The target is NAD(P)H:quinone oxidoreductase from Pseudomonadota: MKFIAYTSLLHADTSPLGLADEHIETEKMLADSGIVYTLLRNGWYSENYLASAPAALEHGVFIGAAGDGKIASATRADYAAAAARVISEAGHEGKVYELAGDSAWTLTQLAAELTKQSGKQVTYQNLSEADFAAALKSVGLPDGLADMLADSDVGASKGGLFDNSKTLSKLIGRPTTTLAESVSHLFNVNN

The starting binder is an antibody Fv: VH: QVQLVQSGSELKKPGASVKVSCKASGYTNPLHTINWVRQAPGQGLEWMGWIWALNGRPTYAQGFTGRFVFSLDTSVSTAYLQISSLKAEDTAVYYCARGRAKLDGRFVIPQAMAVWGQGTTVTVSS VL: DIQMTQSPSTLSASVGDRVTITCRASQSISDYLAWYQQKPGKAPKLLIYKASTLESGVPSRFSGSGSGTEFTLTISSLQPDDFATYYCQQYYPRRNTFGQGTKLEIK

Computed backbone of the complex, before any changes:
Amino acid sequence: MKFIAYTSLLHADTSPLGLADEHIETEKMLADSGIVYTLLRNGWYSENYLASAPAALEHGVFIGAAGDGKIASATRADYAAAAARVISEAGHEGKVYELAGDSAWTLTQLAAELTKQSGKQVTYQNLSEADFAAALKSVGLPDGLADMLADSDVGASKGGLFDNSKTLSKLIGRPTTTLAESVSHLFNVNN
Amino acid sequence: QVQLVQSGSELKKPGASVKVSCKASGYTNPLHTINWVRQAPGQGLEWMGWIWALNGRPTYAQGFTGRFVFSLDTSVSTAYLQISSLKAEDTAVYYCARGRAKLDGRFVIPQAMAVWGQGTTVTVSS
Amino acid sequence: DIQMTQSPSTLSASVGDRVTITCRASQSISDYLAWYQQKPGKAPKLLIYKASTLESGVPSRFSGSGSGTEFTLTISSLQPDDFATYYCQQYYPRRNTFGQGTKLEIK
């Protein structure tokens, strides 16, 4: 039997993130299509915050609009392992999976972890949604992208990237990668 | 285009205080530092420190950690330099300066000082 | 603090000359170096940033080179408007430092 595994957004049906709107539209189209499908409602990638981590040692400050919102991120590899299980194993047809990391953290805790492991002070500067979007636009991001990133951070401040179900780790049969491990991997190229 | 307009020249006695303003006009952007630079008569440029426009956190160069205070009033896009207990050696032109903002992802990149105020002469004479 | 040392302190030259000013850092600053021109009674003007990138509106006779600890500013053919004092400045993260300046005088 053929079916589709669609990557959607964590808690898309109740999400405060504006990105959820497009995902809900697609989920509705799949539901109306008659095609057998599975929804992988992914939380955030840890890599979204860590891709520029070498720059953290040079700059000392990063910005956002997520306040004290808890983010239960996982690695791209963790989410890929879940997708592989869903595609290759029977029993996943018609399921909706809310996928997020086992541990949640704030952007302030990310700054603290980067400081701890690098020995150089890194701070998180929280901005209003409007100020964060304006800052991104001022350095040349397209208006739509800047607005989407600012909206997503505010959604995180409202709990939109938090989940404690442990569905991802259960599905892949192992713990997800923690923030501390992900930061350690960035600085531990020789260990 | 961003412009930095400073307050006018000041004549002060030793022991007094002075507060120099630096108002940003045109487009403003919180992603940079506002630098303060001193130039005594016949001397070179001396970096005094900066204040981080995002959060008002100052950093002072060595030798400027005592009588010198940087502050911001974001409601009027203005940075301030206050010098207390003025000495004759504080006689100088004081400049404010800033860079253009740039990011790498979410990380703020260091910038050269592309925009300068016109300078404020402070004269301390007994 | 990272110390910046310029040489020479004073340079005499004629219109049309090629001149070079050097700047040394006490530790590596990668390419986070800027050059400024200052005329008497005026604020400094940014000429070059990131060691070699020419600021918009600056004549192409100005150029910069170097990385790490050694940097140069070159003016390929001096014009009357170029007689001024020149400063290098490091802006490696967290602190800034100016060189002591080079006064370029007409011979």
């Amino acid at each position: 039997m053929k079916f589709i595994a669609y990557t959607s957004l964590l808690h898309a049906d109740t999400s405060p993130l504006g990105l959820a709107d497009e995902h809900i539209e697609t989920e509705k189209m799949l539901a109306d299509s008659g095609i057998v499908y599975t929804l992988l409602r992914n939380g955030w990638y840890s890599e979204n915050y860590l891709a520029s981590a070498p720059a953290a040692l040079e700059h000392g400050v990063f910005i956002g609009a997520a306040g004290d919102g808890k983010i239960a991120s996982a690695t791209r590899a963790d989410y890929a392992a879940a997708a592989a299980r869903v595609i290759s194993e029977a029993g996943h047809e018609g399921k909706v999976y809310e996928l997020a990391g086992d541990s949640a953290w704030t952007l302030t805790q990310l700054a603290a972890e980067l400081t701890k492991q690098s020995g150089k002070q890194v701070t998180y500067q929280n901005l209003s949604e409007a100020d964060f979007a304006a800052a991104l636009k001022s350095v040349g991001l397209p208006d739509g992208l800047a607005d989407m990133l600012a909206d997503s951070d505010v959604g995180a401040s409202k709990g939109g990237l938090f989940d404690n179900s442990k569905t991802l780790s259960k599905l892949i049969g192992r713990p997800t990668t923690t923030l501390a491990e992900s930061v350690s991997h960035l600085f531990n190229v020789n260990n | 285009q961003v412009q930095l307009v400073q307050s006018g020249s000041e004549l002060k006695k030793p022991g007094a205080s002075v507060k120099v303003s630096c108002k940003a006009s045109g487009y403003t952007n919180p992603l940079h530092t506002i630098n303060w630079v001193r130039q005594a008569p016949g001397q070179g440029l001396e970096w005094m420190g900066w204040i981080w426009a995002l959060n008002g956190r100052p950093t002072y160069a060595q030798g400027f950690t005592g009588r010198f205070v940087f502050s911001l009033d974001t409601s009027v896009s203005t940075a301030y330099l206050q010098i207390s207990s003025l000495k004759a050696e504080d006689t100088a032109v004081y400049y404010c300066a800033r860079g253009r903002a740039k990011l790498d992802g979410r990380f703020v990149i260091p910038q050269a000082m592309a925009v300068w105020g016109q300078g404020t002469t402070v004269t301390v004479s007994s | 603090d990272i110390q910046m040392t310029q040489s020479p302190s004073t340079l005499s030259a004629s219109v049309g000359d090629r001149v070079t000013i050097t700047c040394r850092a006490s530790q590596s600053i990668s390419d986070y170096l800027a050059w400024y021109q200052q005329k008497p009674g005026k604020a400094p003007k940014l000429l070059i940033y990131k060691a070699s990138t020419l600021e918009s509106g600056v004549p192409s006779r100005f150029s910069g080179s170097g990385s790490g600890t050694e940097f140069t500013l070159t003016i390929s053919s001096l014009q009357p408007d170029d007689f001024a004092t020149y400063y290098c400045q490091q802006y490696y993260p967290r602190r800034n430092t100016f060189g002591q300046g080079t006064k370029l005088e007409i011979k």

The site centres on target strand V61–G64 and the helical stretch from Y49 to H59. Target Q125 and L127, the helix spanning D131–V139, and D153 also contribute. Binder residues are marked HC (heavy chain) or LC (light chain), and unmarked residues belong to the target. Numbering is sequential along each chain and follows no antibody scheme.

All structures and effects on binding are computed, not measured, and may be mistaken. Each variant is compared with the template, the best design up to that point.

HC N29S shortens a CDR-H1 residue that hydrogen-bonds to S138. Predicted binding is essentially unchanged, and the template stays. The serine only grazes S138, while HC D104 gains contact with S52. The original hydrogen bond appears to contribute little.

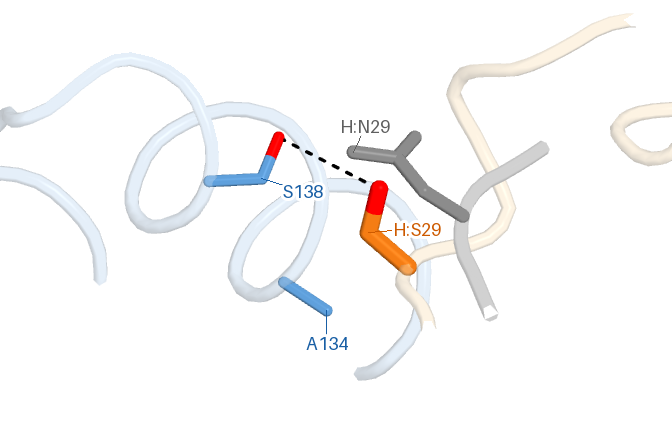
HC N29S beside target A134 and S138, with the old side chain in gray, the new one in orange and target residues in blue. These views use one predicted model apiece and draw its polar contacts as dashes; the text counts only contacts that most of the models share.

HC L54Q replaces a CDR-H2 leucine that rests against L127. The swap is predicted to diminish binding sharply. No reliable bound arrangement emerges, so the new contacts are unknown. A polar amide is probably a poor partner for the nonpolar side chain of L127.

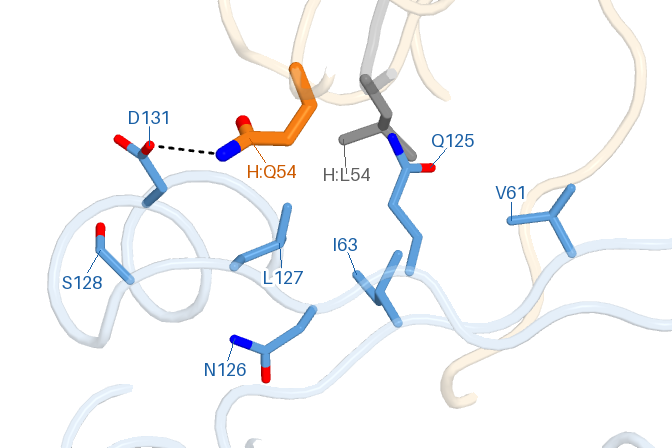
HC L54Q with target V61, I63, Q125 and L127.

HC R106Y alters a CDR-H3 arginine that lies against Y49, forms a salt bridge with D153 and hydrogen-bonds to the I63 backbone. The predicted effect is strongly negative. This variant cannot be placed on the target with confidence. Tyrosine lacks the charge that complements D153, and its rigid ring may not fit where the flexible arginine does.

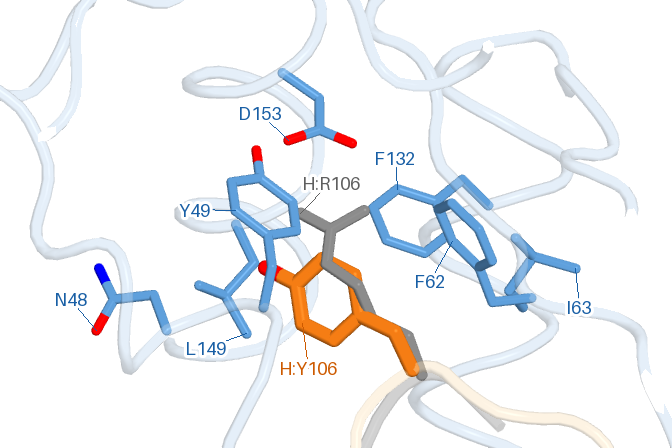
HC R106Y among target Y49, I63, F132 and D153.

HC D104Q exchanges a CDR-H3 aspartate touching A55 for a longer, neutral residue. The predicted effect is negligible, and the swap is not retained. Glutamine contacts S52 instead, and LC R94 gains hydrogen bonds to the backbone of L57 and E58. A negative charge seems unnecessary at this position.

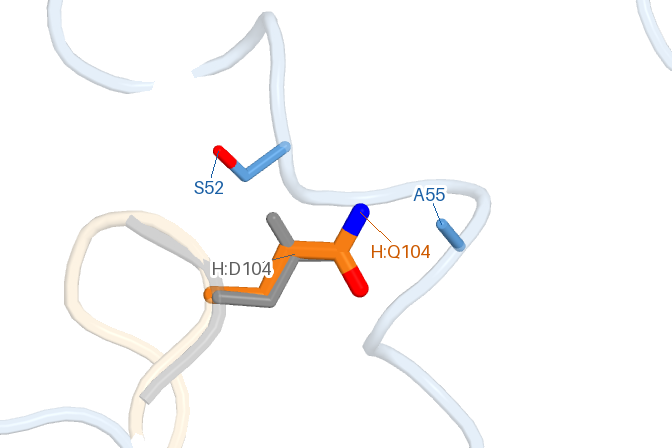
HC D104Q next to target S52 and A55.

HC F107A removes a CDR-H3 ring that contacts S52, A56, H59 and F62. Predicted binding is much stronger, and this variant becomes the template. Alanine sits against A55 and A56. On either side of it, the HC R106 backbone gains a hydrogen bond to S52 and HC V108 reaches I63. LC R94 also bonds to the L57 backbone, although HC L54 loses contact with L127. The ring, despite its many contacts, may have kept the loop from settling closely into the site.

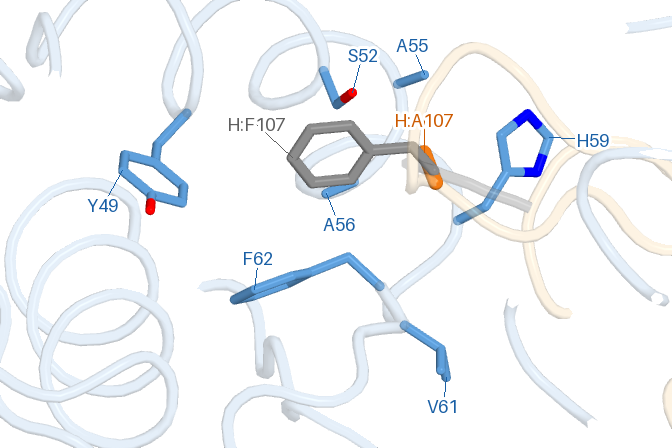
HC F107A with target S52, A55, A56, H59 and F62.

HC D104P changes the aspartate that now both touches A55 and hydrogen-bonds to S52 through its backbone. Binding is predicted to be far weaker, and the modelled complex is too uncertain to interpret. Because glutamine is tolerated here in the earlier template, the likely problem is the main chain: proline has no amide hydrogen to donate and restricts the shape of the loop.

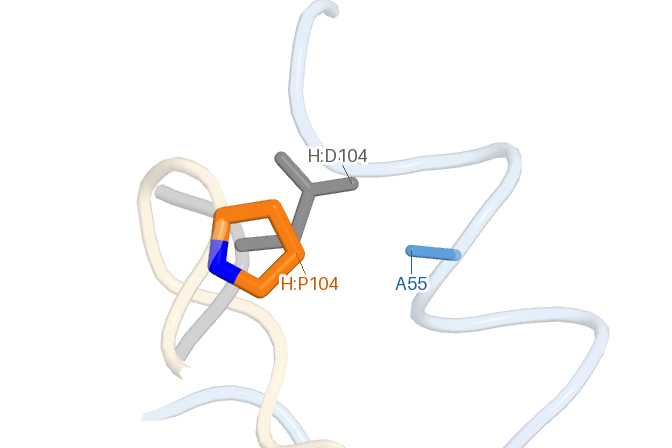
HC D104P beside target A55.

HC R106N puts a short amide in place of the arginine that engages Y49, S52, I63 and D153. This swap is predicted to diminish binding. Asparagine keeps the hydrogen bonds to the I63 backbone and packs against I63 and F132, but gives up the other contacts, and HC D104 loses its bond to S52. Taken with the tyrosine variant, this suggests that the position needs the reach and positive charge of arginine.

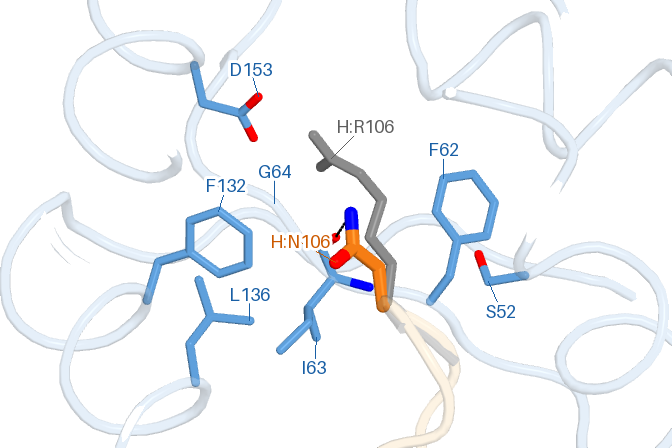
HC R106N with target S52, I63, F132 and D153.

HC R57E reverses the charge of a CDR-H2 residue that only brushes Q121 and T123. The predicted effect is positive, and the swap joins HC F107A in the template. Glutamate makes no consistent contact with the target, and HC L31 loses its contact with A135. The contacts do not explain the gain, though longer-range electrostatics might.

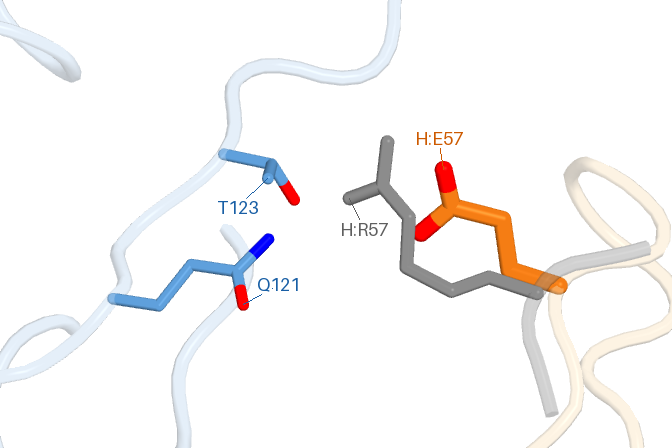
HC R57E near target Q121 and T123.

HC L103G strips the side chain from a CDR-H3 leucine nestled among I63, A135, L136 and V139. Predicted binding is much weaker, with no dependable placement of the antibody. Glycine probably leaves this hydrophobic patch uncovered and makes the loop more flexible.

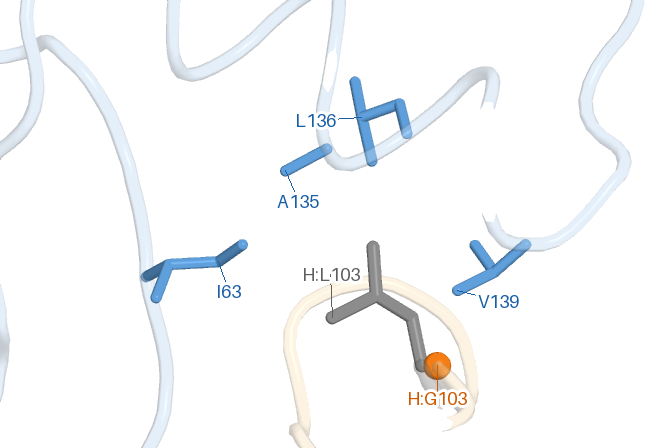
HC L103G with target I63, A135, L136 and V139.

LC P93T replaces a CDR-L3 proline lying against E58. The result is a large negative effect on predicted binding. Threonine scarcely reaches E58, LC R94 loses its hydrogen bonds to the L57 and E58 backbone, and HC L54 parts from Q125. A new bond from the LC Y92 backbone to H59 does not compensate. Proline likely holds the loop in a shape that positions LC R94.

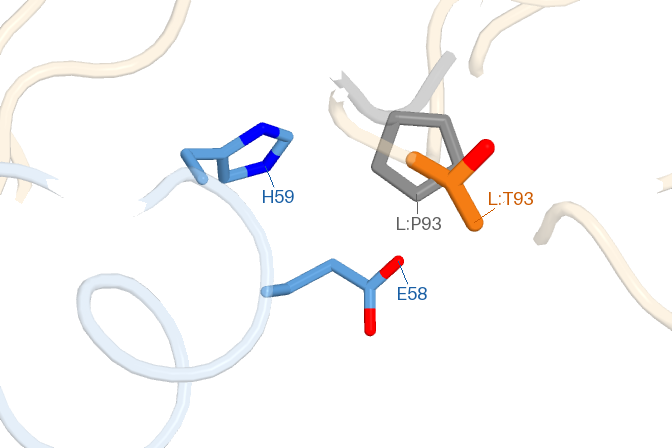
LC P93T beside target E58 and H59.

HC N55R lengthens a CDR-H2 residue that both packs against Q125 and hydrogen-bonds to it. The swap is predicted to diminish binding greatly. Arginine still touches Q125, but the hydrogen bond is gone. HC L31 and HC W52 gain contacts, while HC V108 loses I63 and both LC P93 and LC R94 lose E58. The short amide seems matched to Q125, and the larger residue may shift how the whole Fv sits.

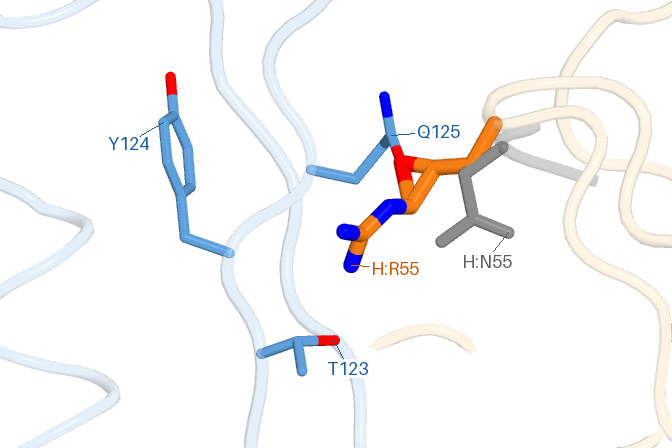
HC N55R along target T123, Y124 and Q125.

HC V108I enlarges a CDR-H3 valine that pairs backbone to backbone with V61 and packs against V61 and I63. Predicted binding is weaker. Isoleucine keeps all of these contacts. Elsewhere, HC N29 bonds to S138 and HC L31 touches A135, while HC L54 loses Q125. The contacts give no clear cause, but space against the strand may be too tight for an extra carbon.

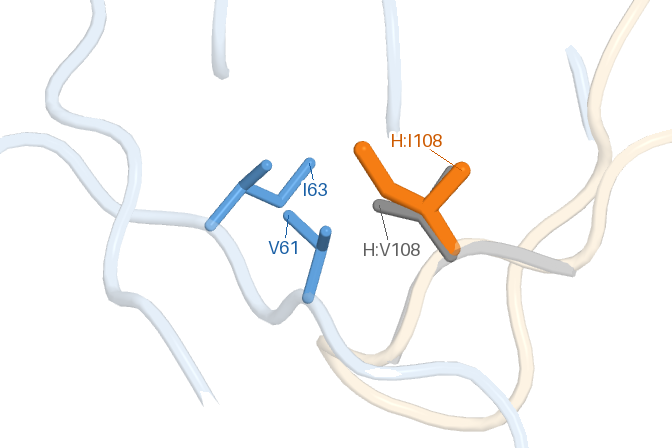
HC V108I against target V61 and I63.

LC Y92R replaces a CDR-L3 tyrosine that lies against E58 and hydrogen-bonds to it. The predicted effect is negative. Arginine forms a salt bridge with E58, but the packing disappears, as does the bond from LC R94 to the E58 backbone. A charge pair that competes with water may be worth less than the fit of the ring.

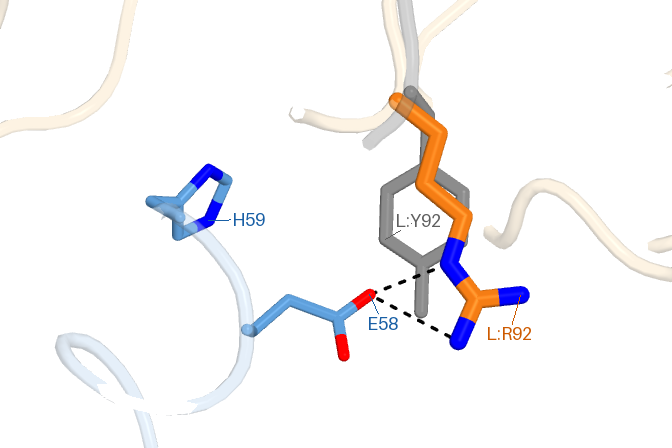
LC Y92R with target E58 and H59.

HC P30I changes a CDR-H1 proline that makes only marginal contact with D131. The swap is predicted to boost binding and is carried forward. Isoleucine packs against L127 and D131, and LC Y32 gains a hydrogen bond to H59. The larger nonpolar side chain probably helps by covering L127, which HC L54 contacts in the starting design.

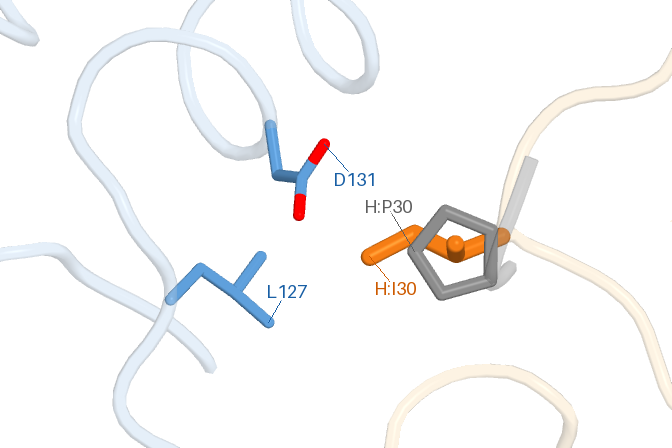
HC P30I next to target L127 and D131.

The best design overall is HC P30I/R57E/F107A, with an unchanged light chain. Its interface is modelled with confidence, and its predicted binding is much stronger than that of the starting Fv. Its sequence is: VH: QVQLVQSGSELKKPGASVKVSCKASGYTNILHTINWVRQAPGQGLEWMGWIWALNGEPTYAQGFTGRFVFSLDTSVSTAYLQISSLKAEDTAVYYCARGRAKLDGRAVIPQAMAVWGQGTTVTVSS VL: DIQMTQSPSTLSASVGDRVTITCRASQSISDYLAWYQQKPGKAPKLLIYKASTLESGVPSRFSGSGSGTEFTLTISSLQPDDFATYYCQQYYPRRNTFGQGTKLEIK

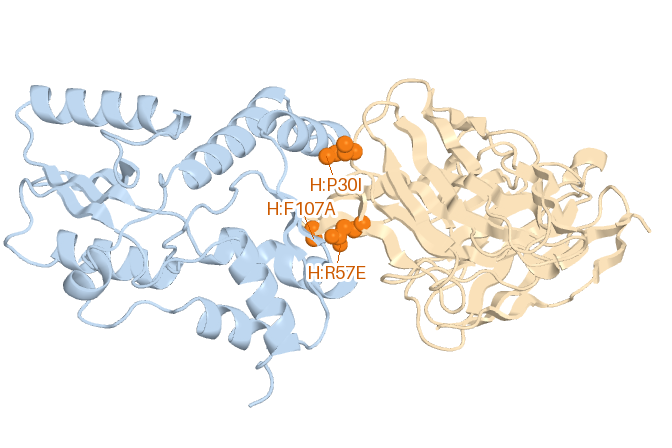
The final complex, with the target in pale blue, the binder in pale orange and the side chains of HC P30I/R57E/F107A as orange spheres.

For this target, the predictions favor a CDR-H3 that lies close along V61–I63. That loop does best with leucine at HC 103 for the hydrophobic patch around L136, arginine at HC 106 to reach D153, a small alanine at HC 107 against A55 and A56, and valine at HC 108 on the strand. Around this core, they favor nonpolar side chains at HC 30 and HC 54, asparagine at HC 55 to bond with Q125, and LC Y92 and LC P93 against E58. Glutamate is preferred to arginine at the peripheral HC 57, while HC 29 accepts serine and HC 104 accepts glutamine.

The predictions argue against extra bulk at HC 55, HC 107 or HC 108, giving up the leucines at HC 54 and HC 103, and removing the charge at HC 106. They also discourage adding proline at HC 104, removing it at LC 93, or trading the LC Y92 ring for a salt bridge.